# Tuning a nanobody against an Acidithiobacillus transcriptional regulator

The target is a transcriptional regulator from Acidithiobacillus, possibly just one domain of it.

Target sequence: MNLISYLDEFGNSALAQALGVTPSLISQWKTGRRNISPESAIRIERATAGAVTRAELRPDIFGPLGGIRDQGAV

Starting nanobody, numbered sequentially rather than by an antibody scheme: QVQLQESGGGLVQAGGSLRLSCAASGYSLSNYIVGWYRQAPGKEREFVAAINGAGRTLYADSVKGRFTISRDNAKNTVYLQMNSLKPEDTAVYYCAATTLSPGAIVYWGQGTQVTVSS

In silico complex, binder last:
Amino acid sequence: MNLISYLDEFGNSALAQALGVTPSLISQWKTGRRNISPESAIRIERATAGAVTRAELRPDIFGPLGGIRDQGAV
Amino acid sequence: QVQLQESGGGLVQAGGSLRLSCAASGYSLSNYIVGWYRQAPGKEREFVAAINGAGRTLYADSVKGRFTISRDNAKNTVYLQMNSLKPEDTAVYYCAATTLSPGAIVYWGQGTQVTVSS
């Protein structure tokens, strides 16, 4: 499922606590003000138990066509 | 240490219903996020539904309106009521539990088979 839907139901503070980051960073990810790094995408997937996947967060890197046209985003 | 046991799987005709149970031993699930996941042969495990400690629920789009997740804290059990089952719902269903702590560990059950025949 997408990150926005997850956060609308379970809240920004819960994910922030699970990741050890600020709620402000979660809000910036939710609004698109800050890009989600590949490393953060993996951590979000683990913290959500796969409800929000790395492929959903970074389809350019982890999606079906990912790695074929890697843009070097980090 | 959390130990999870799924039950309630089986063979059912399309349009039928099943209720899956995820019972925990060793620790209370009341503060855990508990989710259901499924894996069909040759496919990756996918998210189905989750419930948090406050009773808020999430559903994958493919099951929304057909499946209902619920929690019974007195029985330390989470349920997945599956209605209007389709052949594409055929999979091994796993429950998983996690906490809201940094570096949280996800605890997985062994899985229960659900087979929906047409």
């Amino acid at each position: 499922m997408n990150l926005i839907s997850y956060l609308d139901e379970f809240g920004n503070s819960a994910l922030a606590q699970a990741l050890g980051v600020t709620p402000s960073l979660i809000s910036q990810w939710k609004t698109g003000r800050r890009n989600i790094s590949p490393e953060s995408a993996i951590r979000i997937e683990r913290a959500t138990a796969g409800a929000v996947t790395r492929a959903e967060l970074r389809p350019d890197i982890f999606g079906p066509l990912g790695g074929i046209r890697d843009q070097g985003a980090v | 240490q959390v130990q999870l046991q799924e039950s309630g799987g089986g063979l059912v005709q399309a349009g039928g219903s099943l209720r899956l149970s995820c019972a925990a031993s060793g620790y209370s699930l009341s503060n855990y996020i508990v989710g259901w996941y499924r894996q069909a042969p040759g496919k990756e495990r996918e998210f189905v539904a989750a419930i948090n400690g406050a009773g808020r629920t999430l559903y994958a789009d493919s099951v929304k309106g057909r499946f209902t997740i619920s929690r019974d804290n007195a029985k330390n059990t989470v349920y997945l009521q599956m209605n209007s089952l389709k052949p594409e719902d055929t999979a091994v269903y796993y429950c998983a539990a996690t906490t809201l702590s940094p570096g949280a560990i996800v605890y997985w059950g062994q899985g229960t088979q659900v087979t929906v025949s047409s």

Every structure and effect described here comes from computer prediction, not measurement.

## 1. L100R

The binder's Leu100, in CDR3, rests on target Ala14 and hydrogen-bonds through its backbone to target Gln17. Is L100R predicted to bind better than the starting design, worse, or the same?

Much worse, with no reliable binding pose. A long, charged arginine is probably a poor partner for alanine's small, nonpolar surface. The starting design remains the running best.

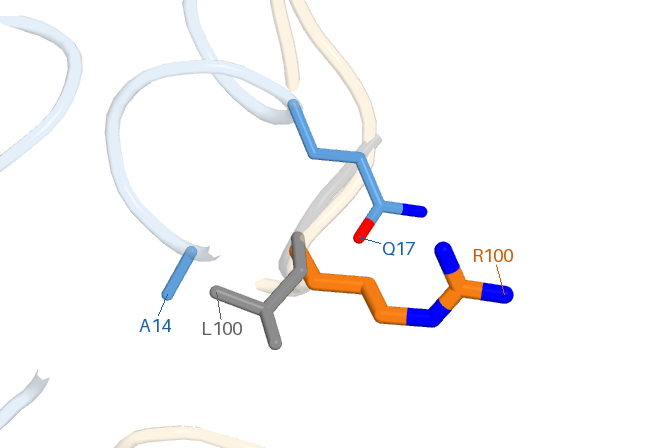
L100R overlaid on the earlier pose, with the old side chain gray, the new one orange, and target Ala14 and Gln17 blue. Here and below, any dashes link polar atoms that lie close in one sampled model; some don't hold up in repeat predictions, and the text doesn't count them.

## 2. I51F

Ile51, in the binder's CDR2, only grazes target Phe10. Does I51F help, hurt, or leave predicted binding alone?

It hurts badly, and the mutant finds no convincing placement. Since isoleucine contributes so little contact, the ring may instead disturb the neighboring binder residues that hold Phe10.

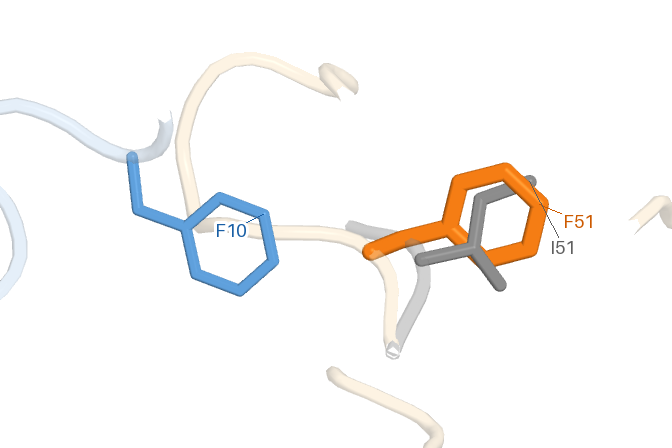
I51F overlaid on the earlier pose, beside target Phe10.

## 3. A50N+L100T

The binder's Ala50, in CDR2, lies against target Phe10, while its Leu100 meets target Ala14 and Gln17. Does A50N+L100T raise, lower, or preserve predicted binding?

It lowers it sharply, leaving the pose uncertain. Both changes put polar groups at nonpolar contacts, a plausible cost, but their effects cannot be separated.

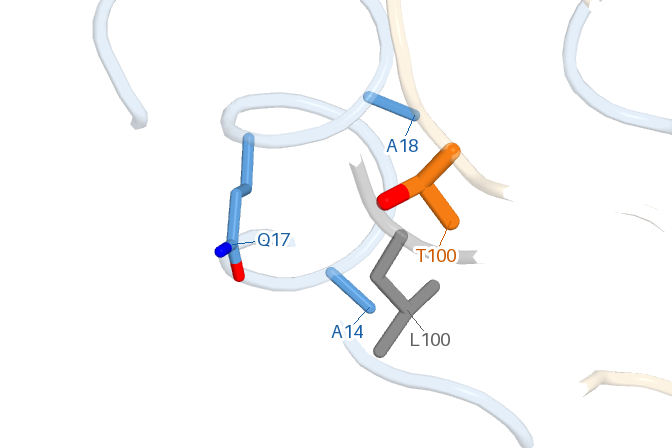
L100T overlaid on the earlier pose, near target Ala14, Gln17 and Ala18.

## 4. I51Y

The binder's Ile51 sits at the fringe of target Phe10. Should we expect I51Y to be better than the running best, worse, or the same?

Worse. Tyrosine still only brushes Phe10. Elsewhere, binder Arg56 gains packing on target Glu9, and binder Thr98 and Ala104 reach target Ala47, but binder Leu100 leaves target Ala14. Both aromatic replacements fare poorly, suggesting a problem with bulk, though the contacts do not explain why phenylalanine costs more.

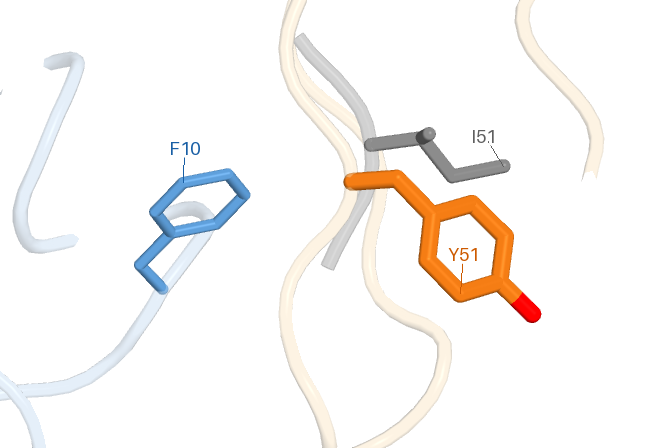
I51Y beside target Phe10.

## 5. L58R

Leu58, in the binder's CDR2, touches target Met1, Tyr6, Glu9 and Phe10. How would you rate L58R for predicted binding: helpful, harmful, or neutral?

Very harmful, with no dependable pose. Although Glu9 offers an opposite charge, the rest of this patch is largely hydrophobic, and burying arginine there probably costs more than a salt bridge could repay.

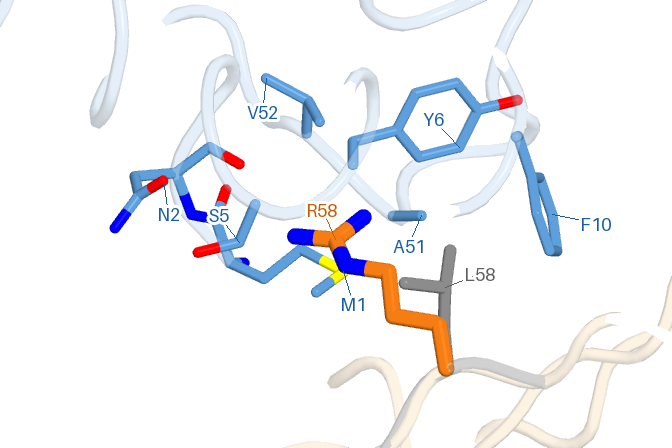
L58R overlaid on the earlier pose, among target residues including Met1, Tyr6 and Phe10.

## 6. N52F

The binder's Asn52, in CDR2, sits against target Phe10. Is N52F expected to strengthen, weaken, or preserve binding?

It weakens it greatly, and the complex cannot be modelled with confidence. Two aromatic rings can stack well, but binder Ile33, Ala50, Arg56 and Leu58 already surround Phe10, so there may be no room.

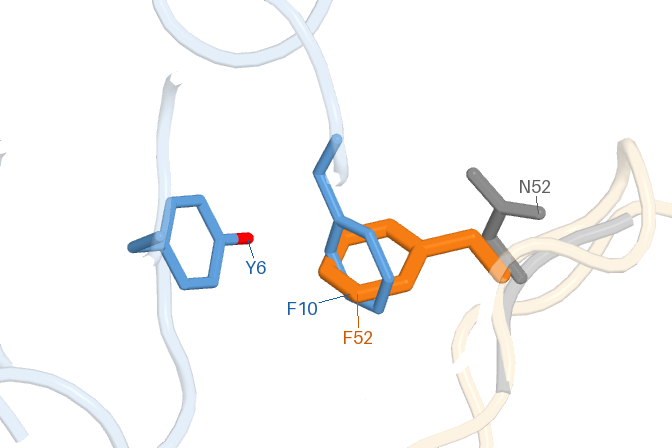
N52F overlaid on the earlier pose, near target Tyr6 and Phe10.

## 7. R56N

Arg56, in the binder's CDR2, forms a salt bridge with target Glu9, hydrogen-bonds to its backbone, and leans on target Phe10. Is R56N predicted to be better, worse, or the same?

About the same, so the running best keeps arginine. Asparagine gives up both links to Glu9 but still touches Phe10. Those polar links seem to add little, perhaps because water competes for them.

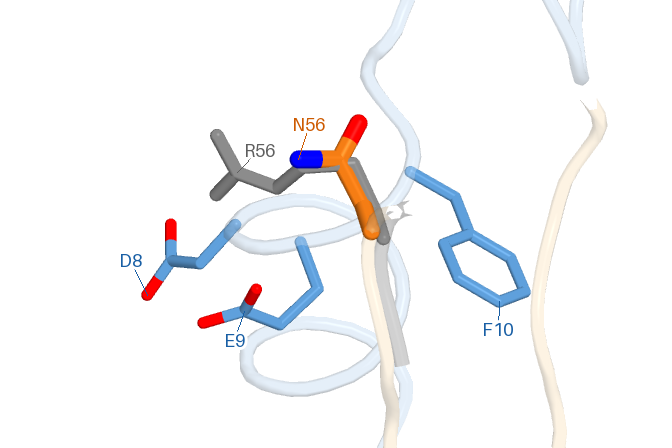
R56N beside target Asp8, Glu9 and Phe10.

## 8. T57L

Thr57, in the binder's CDR2, makes only glancing contact with target Glu9 and Phe10. Does T57L help predicted binding, hurt it, or neither?

It is roughly neutral and is not kept. Leucine's contact is just as faint, so the extra hydrophobic surface apparently finds nothing to cover.

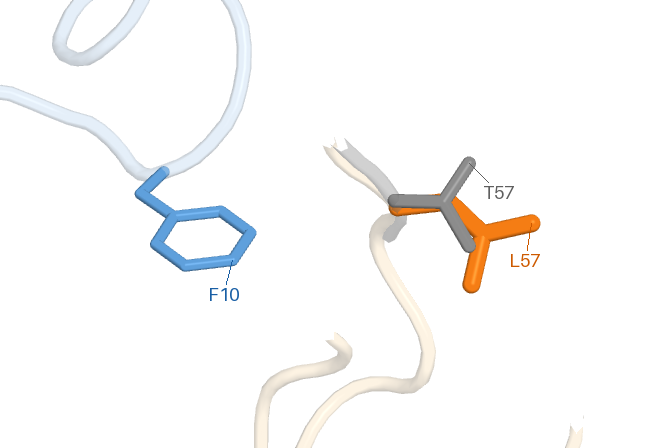
T57L near target Phe10.

## 9. T98I

Thr98, in the binder's CDR3, just reaches target Ala47. Does T98I raise, lower, or maintain predicted binding?

It raises it, and this mutant becomes the running best. Isoleucine settles against target Thr48 and Ala49. Binder Ala104 gains contact with target Ala47, binder Trp108 with target Ala49, and binder Arg56 adds packing on target Glu9, although binder Leu100 loses target Ala14. Isoleucine keeps threonine's branched shape but is larger and nonpolar, which likely suits this alanine-rich junction of helix and loop.

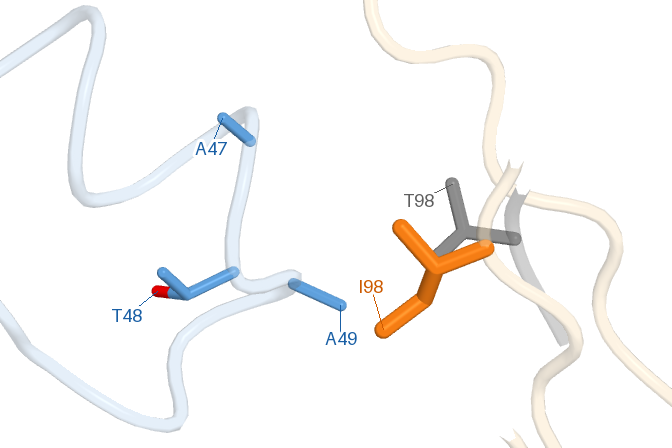
T98I beside target Ala47, Thr48 and Ala49.

## 10. T99D

The binder's Thr99, also in CDR3, skims target Ala18. Is T99D predicted to bind better than the running best, worse, or the same?

Better, so it joins T98I in the running best. Aspartate has no lasting contact with the target, but binder Leu100 returns to target Ala14. The benefit may be indirect, through the way the loop positions its other residues.

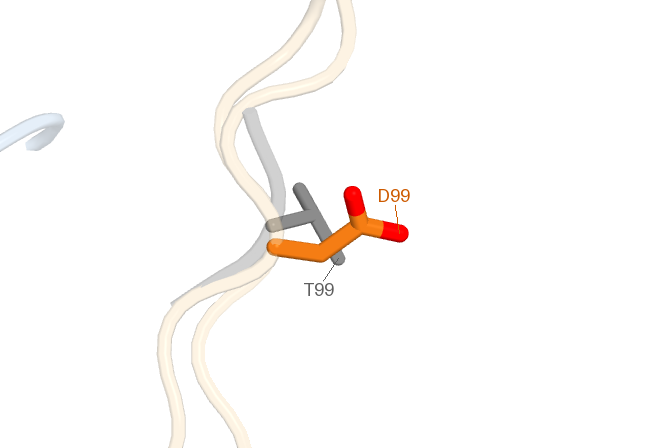
T99D, with no target residue close enough to be drawn.

## 11. L58F+G103R

The binder's Leu58 covers target Met1, Tyr6, Glu9 and Phe10, and its CDR3 residue Gly103 lightly touches target Ala18. Would you expect L58F+G103R to help, hurt, or be neutral?

It hurts severely in the prediction, which yields no trustworthy pose. Phenylalanine may crowd a site that fits leucine, or arginine may obstruct a loop that needs glycine's flexibility. Neither is tested alone.

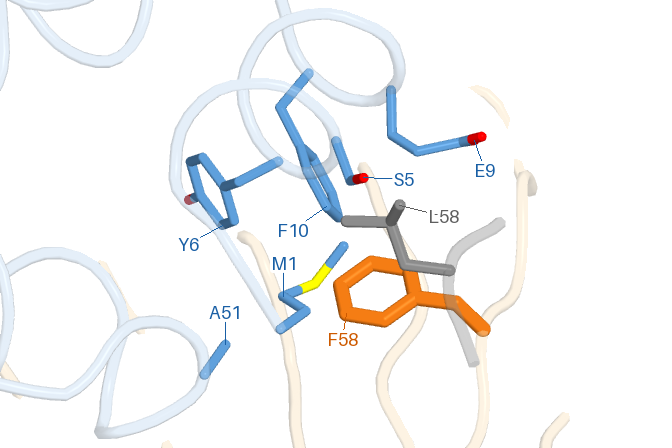
L58F overlaid on the earlier pose, among target residues including Met1, Tyr6, Glu9 and Phe10.

## 12. A104R

Ala104, in the binder's CDR3, rests against target Ala47. Does A104R increase, decrease, or preserve predicted binding?

It decreases it steeply, and no clear pose emerges. Two alanines in contact imply a close approach, probably with little space for a long, charged side chain.

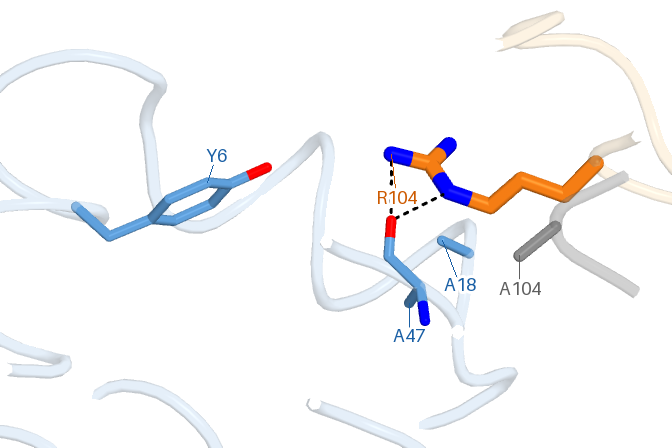
A104R overlaid on the earlier pose, near target Tyr6, Ala18 and Ala47.

## 13. L29I+P102Y

The binder's Leu29, in CDR1, has no persistent target contact, and its Pro102, in CDR3, brushes target Gln17 and Ala18. Is L29I+P102Y expected to be better, worse, or the same?

Better, and both changes enter the running best. Neither new residue holds onto the target, so contacts do not explain the gain. Altered loop shape is possible, but neither change can be credited individually.

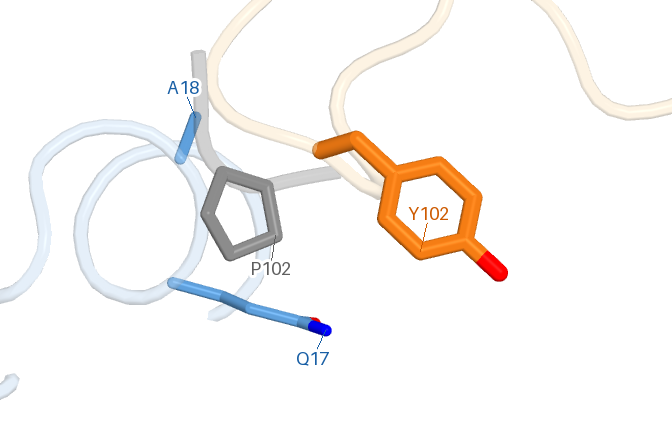
P102Y near target Gln17 and Ala18.

## 14. I51Y

In the current running best, the binder's Ile51 still has only marginal contact with target Phe10. In this setting, does I51Y help, hurt, or leave predicted binding unchanged?

It hurts again, so isoleucine stays. Tyrosine remains at the edge of Phe10, and this time no contacts shift elsewhere. The earlier loss of binder Leu100's packing therefore seems not to be the whole story, and strain within the nanobody is a possible cause.

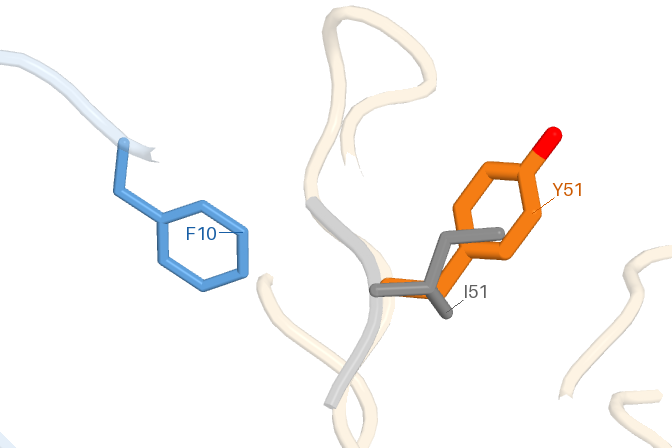
I51Y in the updated binder, beside target Phe10.

## 15. A54D

Ala54, in the binder's CDR2, makes no regular contact with the target. Does A54D raise, lower, or preserve predicted binding?

It roughly preserves it, and the running best stands. Aspartate also stays clear of the target, with its charge probably facing water.

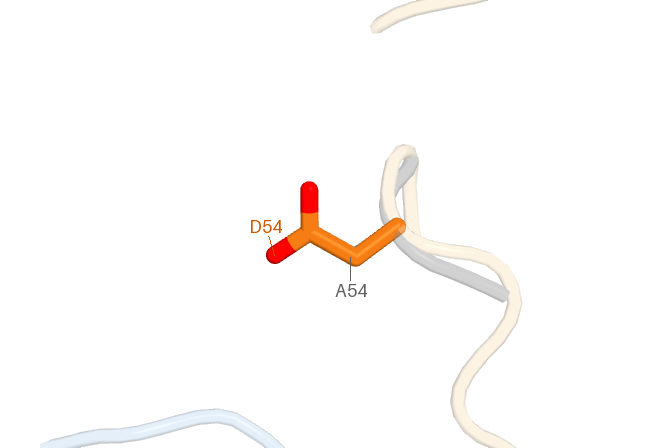
A54D, with no target residue near enough to show.

## 16. V106P

Val106, in the binder's CDR3, lies against target Ala49. Is V106P predicted to be better than the running best, worse, or the same?

Worse, so valine stays. Proline still touches Ala49, but binder Trp108 loses that contact, and binder Ile98 trades target Thr48 and Ala49 for Ala47. Proline's constrained backbone likely reshapes the loop and displaces the packing that came with T98I.

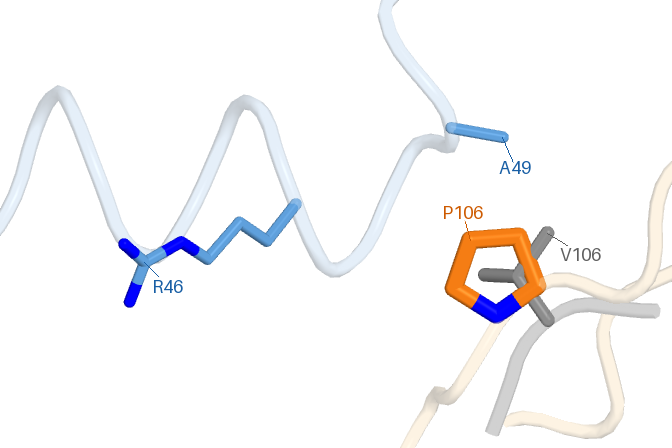
V106P beside target Arg46 and Ala49.

## 17. I105T

Ile105, in the binder's CDR3, has no sustained target contact. For predicted binding, is I105T helpful, harmful, or neutral?

About neutral, and it is not carried forward. Threonine does not engage the target either, which probably explains why added polarity is tolerated.

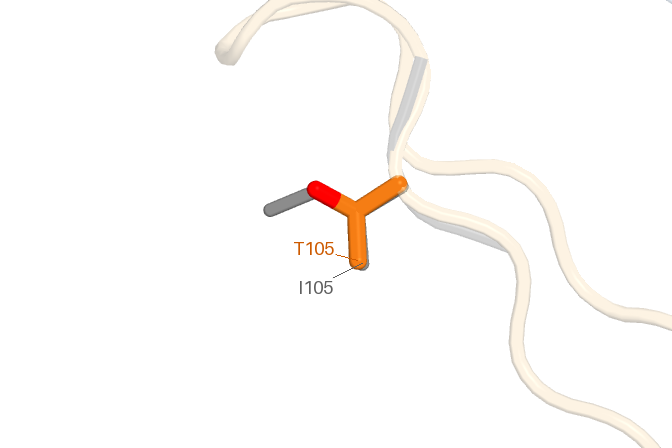
I105T, with no target residue within drawing range.

## What this target wants from a binder

The best design overall carries L29I+T98I+T99D+P102Y. It is predicted to bind far better than the starting nanobody, with a confidently modelled interface.

Final sequence: QVQLQESGGGLVQAGGSLRLSCAASGYSISNYIVGWYRQAPGKEREFVAAINGAGRTLYADSVKGRFTISRDNAKNTVYLQMNSLKPEDTAVYYCAAIDLSYGAIVYWGQGTQVTVSS

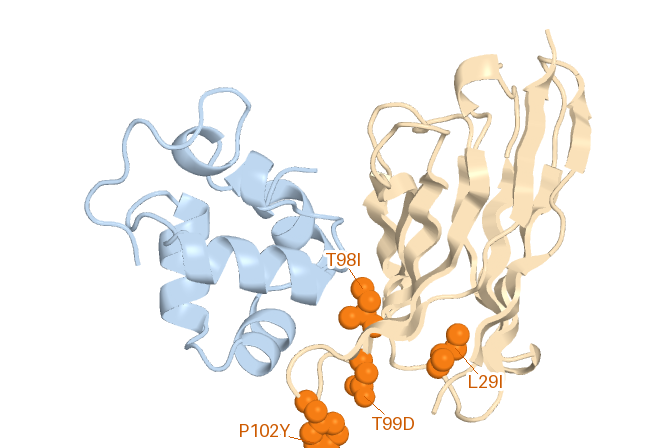
The whole final complex, with the target pale blue, the binder pale orange, and the changed side chains as orange spheres.

The predictions favor a close, mostly nonpolar fit around Phe10, on a target helix. Binder Ile33, Ala50, Asn52, Arg56 and Leu58 surround it, and Leu58 also reaches target Met1, Tyr6 and Glu9. Keep binder positions 50 and 52 compact, leucine at 58, and isoleucine in the apparently supporting position 51. The salt bridge from binder position 56 looks optional.

The target's stretch from Ala47 to Ala51 is the other main patch. Here the predictions favor branched hydrophobic side chains at binder positions 98 and 106, and a small one at 104. The nanobody's framework contributes too, though it is never varied: Tyr37 hydrogen-bonds to the backbone of target Thr48 and Ala49, Phe47 covers target Met1 and Ala51, and Trp108 meets target Ala49.

Leucine is favored at binder position 100, where it finally rests on target Ala14 and Ala18. Aspartate at 99 and the pairing of Ile29 with Tyr102 improve predicted binding without steady contacts of their own, while binder positions 54, 57 and 105 tolerate the changes tried. The predictions argue against arginine at binder positions 58, 100 and 104, the aromatic rings tried at 51 and 52, and proline at 106.